Designing a nanobody against 4-oxalocrotonate tautomerase

A phenylalanine is the lone aromatic residue of this helical site on a gammaproteobacterial 4-oxalocrotonate tautomerase. It shares the surface with small and aliphatic residues, a serine, glutamines and glutamates. All structures and effects described here are computed predictions, judged at the interface, and none is measured.

Target: MADLLAWIKSREEIVIMPKLDLTLNTQLPEEEVKKVVTELTSLTQVLLGKDPKVTRIHIYQNRSQCFVNAAYINESSVFDLVIYITKGTNTEEQKAQWLLATYQFLSEVLGGRGSQQPNYISIFELDARNWGYNGLSQYTRNH

Starting nanobody: QVQLQESGGGLVQAGGSLRLSCAASGNTSNIVRMGWYRQAPGKEREFVAAIILNVLLNYADSVKGRFTISRDNAKNTVYLQMNSLKPEDTAVYYCASRWSRYWGQGTQVTVSS

This is the structural model for those sequences.
Amino acid sequence: MADLLAWIKSREEIVIMPKLDLTLNTQLPEEEVKKVVTELTSLTQVLLGKDPKVTRIHIYQNRSQCFVNAAYINESSVFDLVIYITKGTNTEEQKAQWLLATYQFLSEVLGGRGSQQPNYISIFELDARNWGYNGLSQYTRNH
Amino acid sequence: QVQLQESGGGLVQAGGSLRLSCAASGNTSNIVRMGWYRQAPGKEREFVAAIILNVLLNYADSVKGRFTISRDNAKNTVYLQMNSLKPEDTAVYYCASRWSRYWGQGTQVTVSS
């Protein structure tokens, strides 16, 4: 019974669209952008159970200046990744695995493992009534 | 630093099976992704299968249903069970860790008709 309920909840959340924002202080070649978005989509699918057909990724590059202690950082790759998901759709273990895997991936592809600056990866969990798309909340779309 | 050593390759007749192993050594405490790639003569290296932590990431379409990837984290070893082998599976098989940062030297698999 508990396994069936968990499976039902997992199916219900497949339709809910996650959103990823990746911010870089550098510019990637187009082929590297494709590699990055392809793998982030795959990791989000296998570790968080999100449907790749509705996983949106925005890449922000050349639009960010990074400062630490008011000093400009321009010689190291620094990345910041944020995902937005509906609250209650992922377990703590799933979230921990996703944080670890996306960090290792981005570090390998973009560099920054030897960086003096932290690379932040954040999970924003939003109540289903408090976000949505095209004018309807995620709650309204699933109820 | 991580060193990878493949084993288990060889010559096998079509329809047969082989099991490849890849043992990781060195600084292995946080290896998240391990994968298999292959390269046939005159072709580019292509993806075969990957496992992330203990979760299957994916298989290439050409091997799906015939190949199985698995991982023994206690031994820092990943396996590729290859069944129903075809001549088209003939290649050097490479193990990779941390996406593509570390590579083994490869093991030859030859499938005869």
């Amino acid at each position: 019974m508990a396994d069936l309920l968990a499976w039902i909840k997992s199916r219900e959340e497949i339709v809910i669209m996650p959103k990823l924002d990746l911010t870089l202080n550098t510019q990637l070649p187009e082929e590297e952008v494709k590699k990055v978005v392809t793998e982030l989509t795959s990791l989000t699918q296998v570790l968080l159970g999100k449907d790749p057909k509705v996983t949106r990724i925005h890449i922000y590059q050349n639009r960010s200046q990074c400062f630490v202690n008011a000093a400009y950082i321009n010689e190291s790759s620094v990345f910041d990744l944020v995902i937005y998901i509906t609250k209650g759709t992922n377990t703590e273990e799933q979230k921990a695995q996703w944080l670890l895997a996306t960090y290792q991936f981005l570090s390998e592809v973009l560099g920054g493992r030897g960086s003096q600056q932290p690379n932040y990866i954040s999970i924003f969990e939003l109540d289903a009534r408090n976000w949505g798309y095209n004018g309807l909340s995620q709650y309204t779309r699933n109820h | 630093q991580v060193q990878l050593q493949e084993s288990g390759g060889g010559l096998v007749q079509a329809g047969g099976s082989l099991r490849l192993s890849c043992a990781a050594s060195g600084n292995t405490s946080n290896i998240v992704r391990m994968g298999w790639y292959r390269q046939a003569p005159g072709k580019e290296r292509e993806f075969v299968a990957a496992i992330i932590l203990n979760v299957l990431l994916n298989y290439a379409d050409s091997v799906k249903g015939r190949f199985t990837i698995s991982r023994d984290n206690a031994k820092n070893t990943v396996y590729l069970q290859m069944n129903s082998l075809k001549p088209e599976d003939t290649a050097v098989y490479y193990c990779a860790s941390r996406w593509s940062r570390y590579w083994g030297q490869g093991t030859q698999v030859t499938v005869s008709s």

Numbering runs sequentially along each chain, with no antibody scheme. Mutations are always in the binder, and each round is built on and compared with the incumbent, the best design so far.

Round 1. N30D, in CDR1, leaves predicted binding essentially unchanged. Both residues hydrogen-bond to target Q104 through the backbone, which may explain why the added charge matters little. N30 stays.

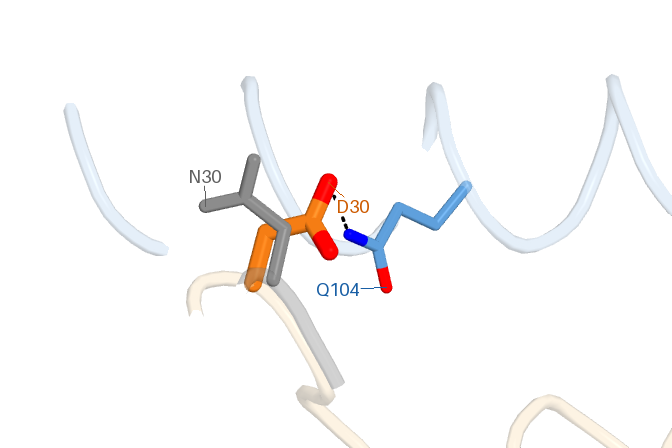
N30D beside target Q104, with the old side chain gray, the new one orange and target residues blue. In every panel, a dashed line is a polar contact in that particular model; only those that persist from model to model count as bonds in the text.

Round 2. I52V, V55I and N58K in CDR2, with R98N in CDR3, have a negative predicted effect. In the incumbent, I52 lies against target L43, L47 and A101, V55 touches target V46, R98 pairs with target E108, and N58 has no lasting contact. The variant cannot be placed reliably, so the cause is unclear. None is kept.

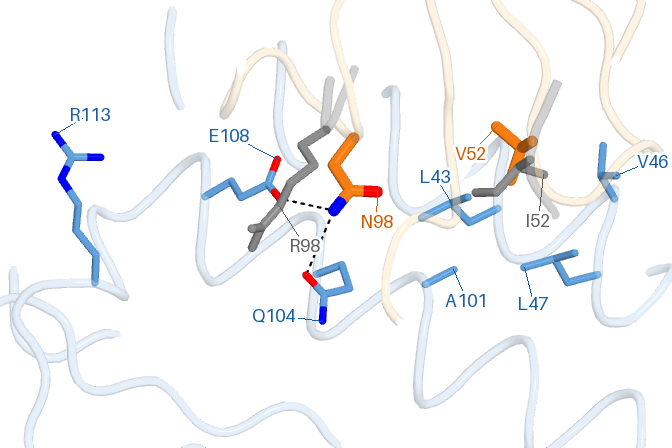
R98N and I52V with target L43, V46, L47, A101 and E108.

Round 3. I31Q, V32L, V55F and R101Q are strongly disfavored by the calculation. I31 only grazes the target, but V32 nestles against target L100, A101 and Q104, and R101 forms a salt bridge with target E108. Enlarging both valines might crowd the interface, although without a trustworthy pose no single mutation can be blamed.

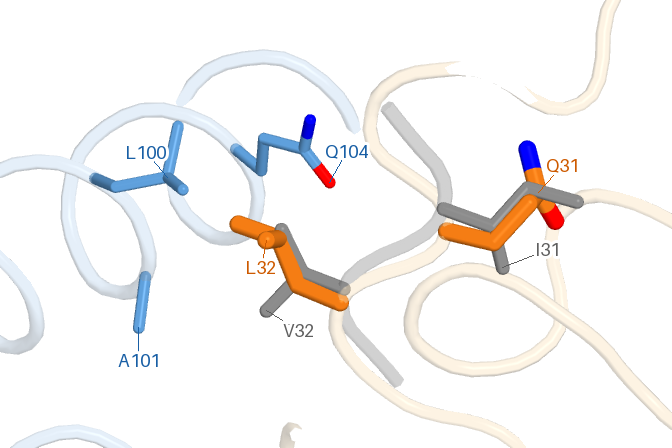
V32L and I31Q laid onto the earlier design's pose, near target L100, A101 and Q104.

Round 4. With V55K, predicted binding is improved. The lysine rests on target V46, as the valine did. Its methylene chain can plausibly cover this nonpolar residue while the charged tip stays in water, but the contacts do not explain the gain. This variant becomes the incumbent.

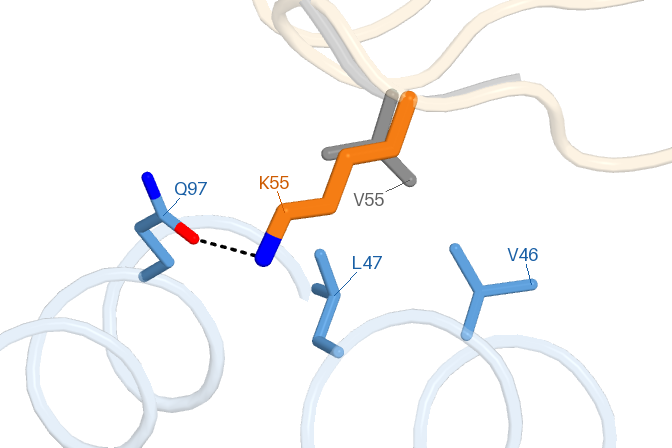
V55K with target V46, L47 and Q97.

Round 5. L57V, in CDR2, is predicted to be harmful. The leucine now reaches target S42, whereas valine finds no steady partner and is probably too short. Elsewhere, binder R33 loses its salt bridge to target E39, while binder N30 gains contact with target L100. L57 stays.

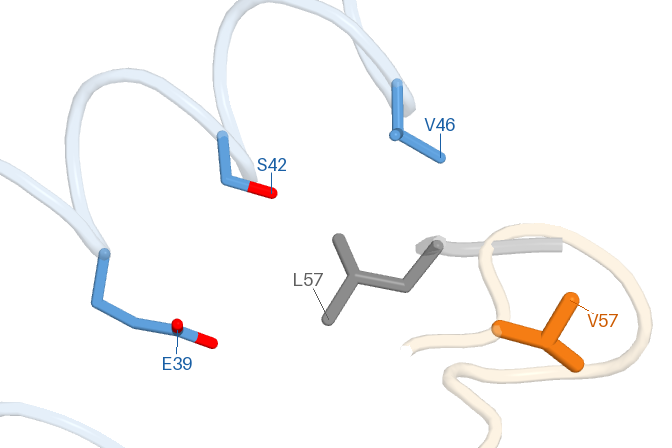
L57V with target E39, S42 and V46.

Round 6. R101K, in CDR3, is predicted to be harmless. Lysine still lies against target E108, with a backbone hydrogen bond in place of the salt bridge. Binder V32 loses its backbone bond to target Q104, while binder N30, I52 and R98 gain packing. These shifts may cancel, and R101 is retained.

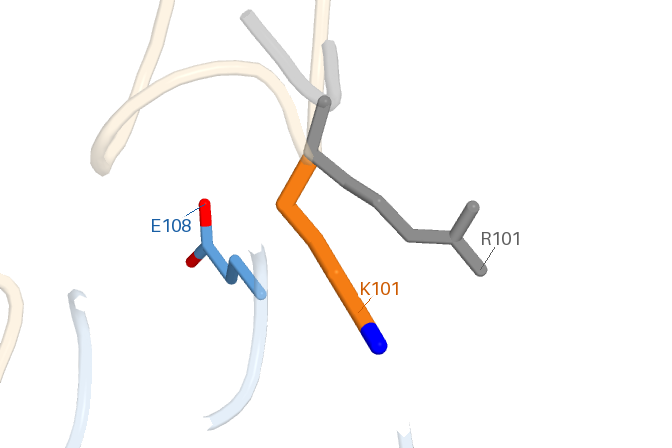
R101K beside target E108.

Round 7. For I52V, L53I, W99F and R101K together, the predicted effect is strongly negative. They alter nonpolar contacts with target L43 and L47, the contact with target Q97, and the CDR3 grip on target E39, F105 and E108. No dependable pose emerges. R101K was tolerated alone, so suspicion falls on the others or the combination.

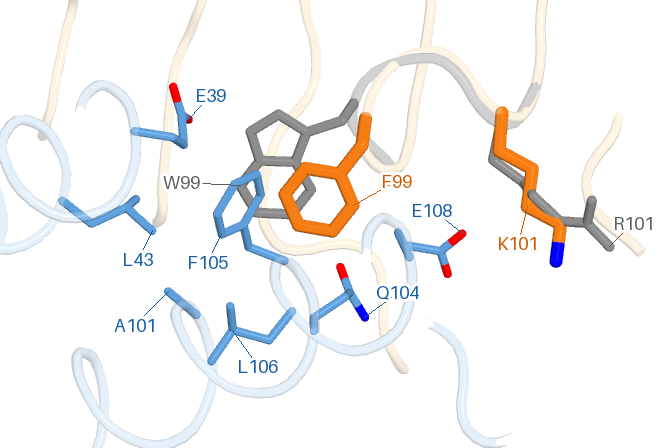
W99F and R101K laid onto the earlier design's pose, with target E39, L43, F105 and E108.

Round 8. The calculation is indifferent to R33Q, in CDR1. The salt bridge to target E39 disappears, and the glutamine merely brushes target Q104. Exposed ion pairs often contribute little because water competes for both charges. Losing this one is therefore unlikely to explain round 5. R33 stays.

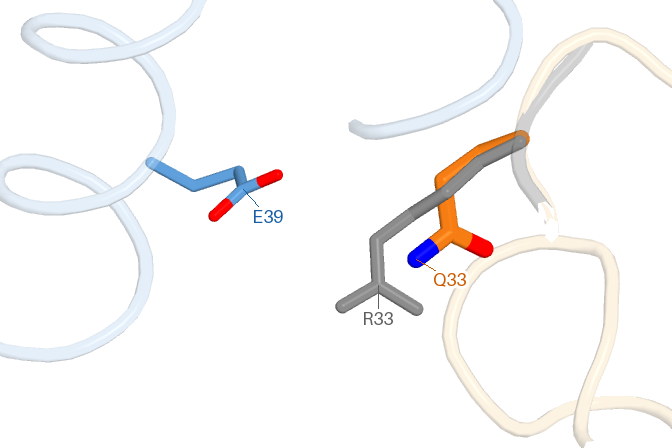
R33Q with target E39.

Round 9. N30I, L57M, R98E and W99P greatly reduce predicted binding, and no reliable pose remains. Glutamate at 98 would face the like charge of target E108. Proline at 99 removes the indole that spanned target E39, L43, Q104 and F105, and it constrains the loop. Either could be costly, but this round cannot separate them from the other mutations.

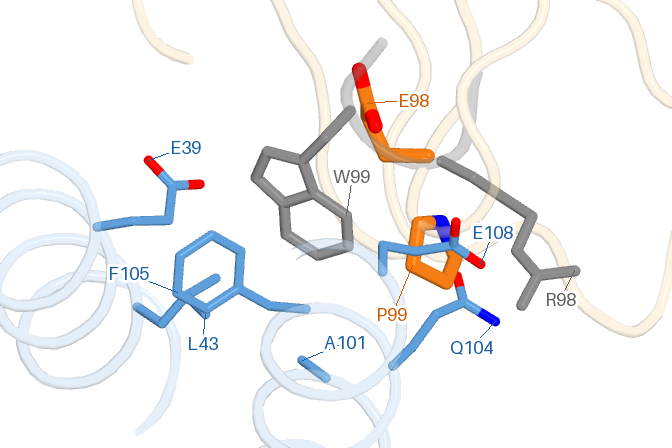
W99P and R98E laid onto the earlier design's pose, with target E39, L43, Q104, F105 and E108.

Round 10. V32Q, in CDR1, is predicted to be very harmful. Valine packs against target L100, A101 and Q104, whereas the glutamine variant has no convincing placement. A longer, polar side chain probably fits badly against this compact, largely nonpolar patch. V32 stays.

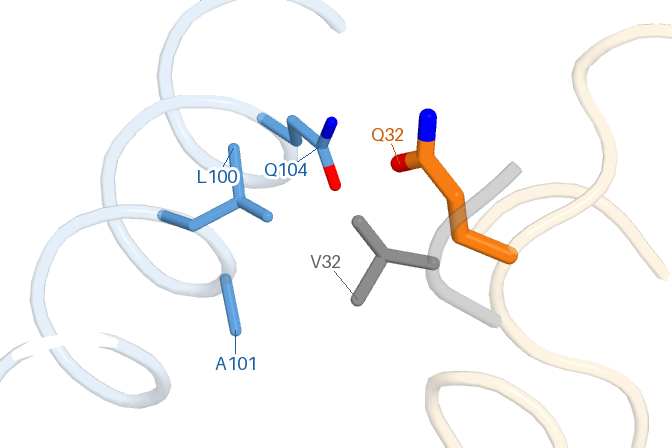
V32Q with target L100, A101 and Q104.

Round 11. L53F, in CDR2, is favored by the calculation. Leucine touched only target Q97, while the ring also reaches target L47 and L100. The extra nonpolar burial seems to outweigh the loss of the backbone bond between binder V32 and target Q104. F53 joins K55 in the incumbent.

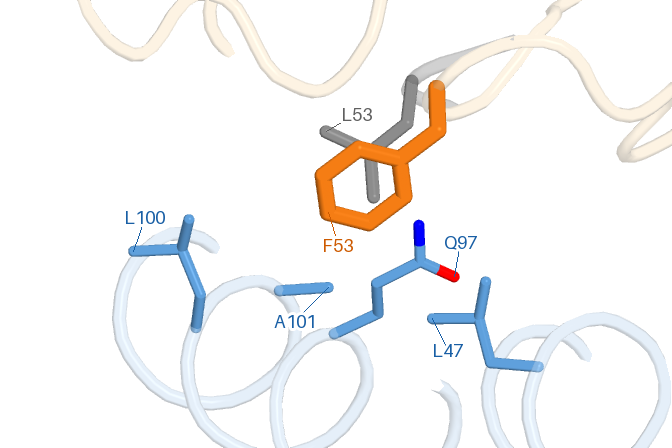
L53F among target L47, Q97, L100 and A101.

Round 12. L56K, in CDR2, makes no real difference to predicted binding. Old and new side chains alike only skim target V46, suggesting a mostly exposed position. L56 stays.

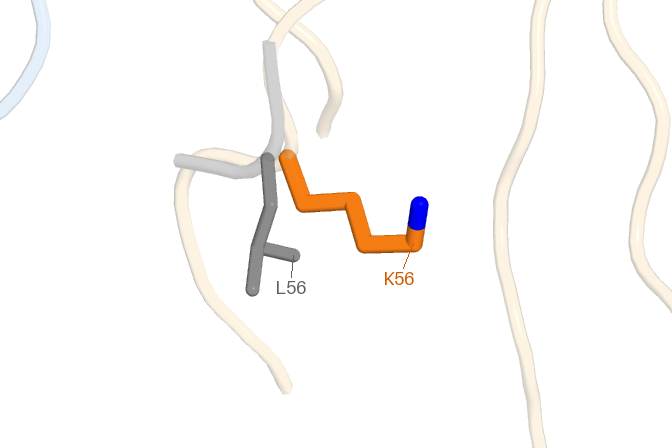
L56K, with no target residue near enough to be drawn.

Round 13. The predicted effect of W99F, in CDR3, is negative. Phenylalanine keeps the packing on target E39, L43, Q104 and F105, and adds packing and a backbone bond to target E108. However, it lacks the indole NH, and the hydrogen bond to target E39 is gone. Binder I52 also loses target L43, and binder R101 its salt bridge. Tryptophan's size and donor group probably both matter, and it stays.

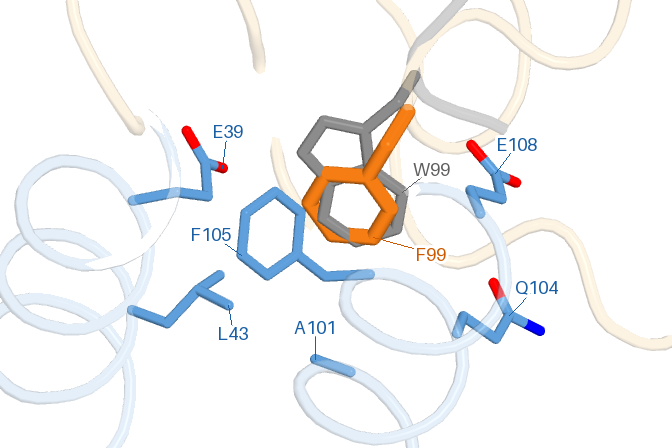
W99F with target E39, L43, Q104, F105 and E108.

Round 14. Predicted binding is sharply reduced by L57R. In this incumbent, the leucine covers target S42, L43 and V46, but arginine holds no steady contact. Binder I52 loses target L47 and binder R33 loses its salt bridge, and gains such as a hydrogen bond from binder K55 to target Q97 do not compensate. With round 5, this suggests that position 57 needs both reach and nonpolar character.

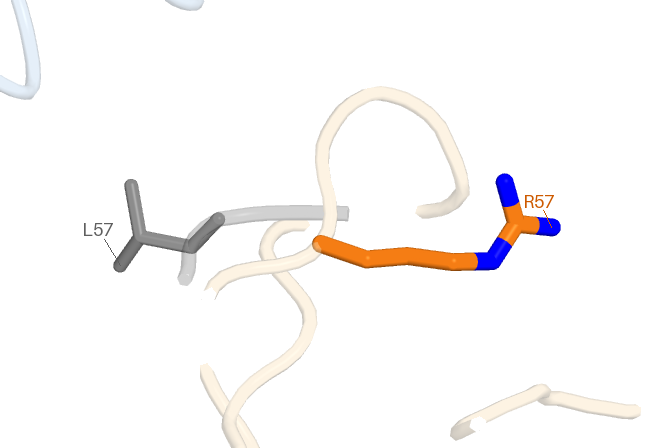
L57R, with the old binder laid onto the new pose and no target residue near enough to be drawn.

Round 15. The calculation strongly disfavors V32Y, K55I, L57Q and R98K, and gives no credible pose. Tyrosine puts a bulky ring where valine met target A101, and glutamine makes the contact with target L43 and V46 polar. Both positions have proved sensitive alone, which makes them likely, though unproven, causes.

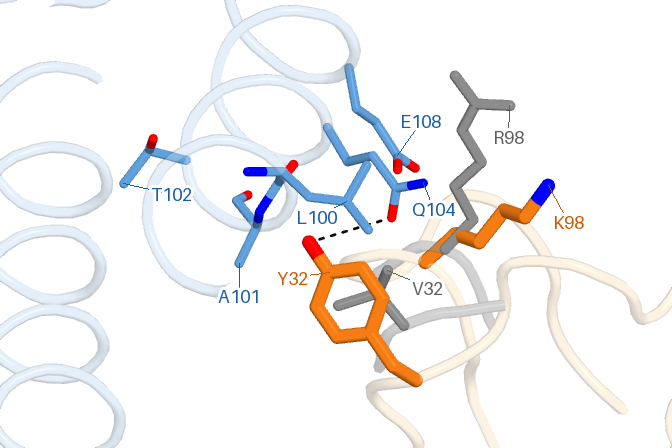
V32Y and R98K with target L100, A101, Q104 and E108.

Round 16. I52V, R98N, S100G and Y102S are together predicted to be helpful. Position 52 keeps target L47 and trades target L43 for V46. N98 replaces the salt bridge to target E108 with a hydrogen bond. Binder G100 just grazes that glutamate, and position 102 still has no steady contact.

Binder W99 gains a backbone bond to target E108, perhaps because glycine loosens CDR3, while binder N30 swaps its bond to target Q104 for packing. No single mutation can be credited. I52V and R98N also appeared in round 2, so their surroundings seem to matter. All four enter the incumbent.

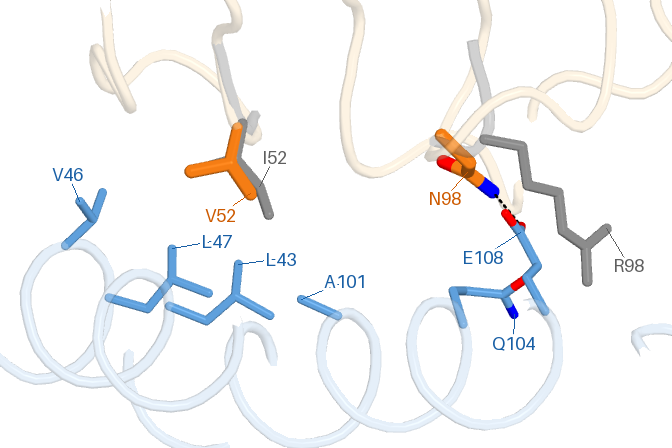
I52V and R98N with target L43, V46, L47 and E108.

Round 17. L56S has a neutral predicted effect. Serine, like leucine, hardly meets target V46, although binder L57 picks up target L43. As in round 12, this position appears permissive. L56 stays.

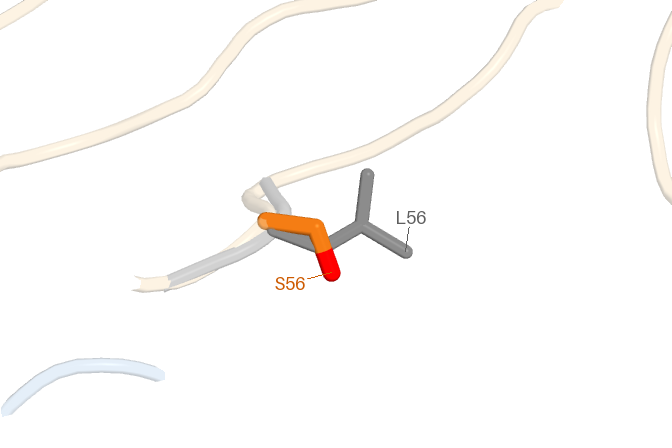
L56S, with no target residue near enough to be drawn.

Round 18. For F53D, L56N, L57G and N98I, the predicted effect is severely negative, and the pose is uncertain. Aspartate replaces the ring against target L47 and L100, glycine removes the side chain on target S42 and V46, and isoleucine cannot donate a side-chain hydrogen bond to target E108. Any of these could contribute, and all four mutations are dropped.

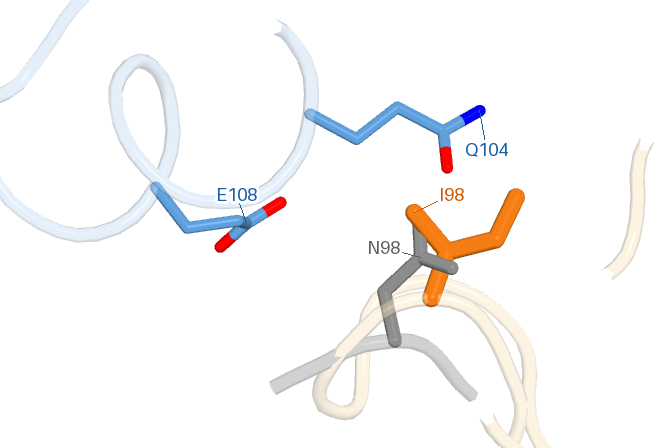
N98I with target Q104 and E108.

The best design is the one from round 16, carrying I52V, L53F, V55K, R98N, S100G and Y102S. Its predicted binding is far better than that of the start, and its interface is confidently modelled.

Final nanobody: QVQLQESGGGLVQAGGSLRLSCAASGNTSNIVRMGWYRQAPGKEREFVAAIVFNKLLNYADSVKGRFTISRDNAKNTVYLQMNSLKPEDTAVYYCASNWGRSWGQGTQVTVSS

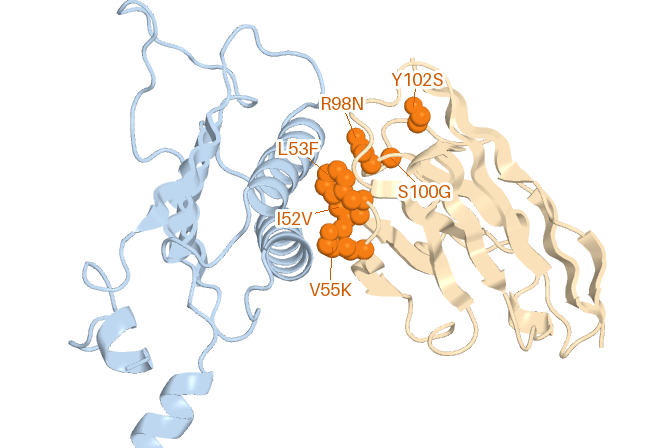
The final complex, with the target pale blue, the binder pale orange and side chains that differ from the start as orange spheres.

The predictions favor well-fitted nonpolar side chains on this site. They prefer a compact valine at binder 32 against target L100 and A101, phenylalanine at 53 across target L47, Q97 and L100, and leucine at 57 over target S42 and V46. At 99 they prefer tryptophan, which packs against target L43 and F105 while hydrogen-bonding to target E39. Lysine is favored over valine at 55, and a small aliphatic residue at 52 completes the cover of target L47.

Polar residues at binder 98 and 101 meet target E108 in the best design, but no individual salt bridge appears essential, and positions 30, 33 and 56 tolerate the single changes tried. The calculations argue against a longer polar residue at 32, a shorter or charged one at 57, and a smaller ring without a hydrogen-bond donor at 99.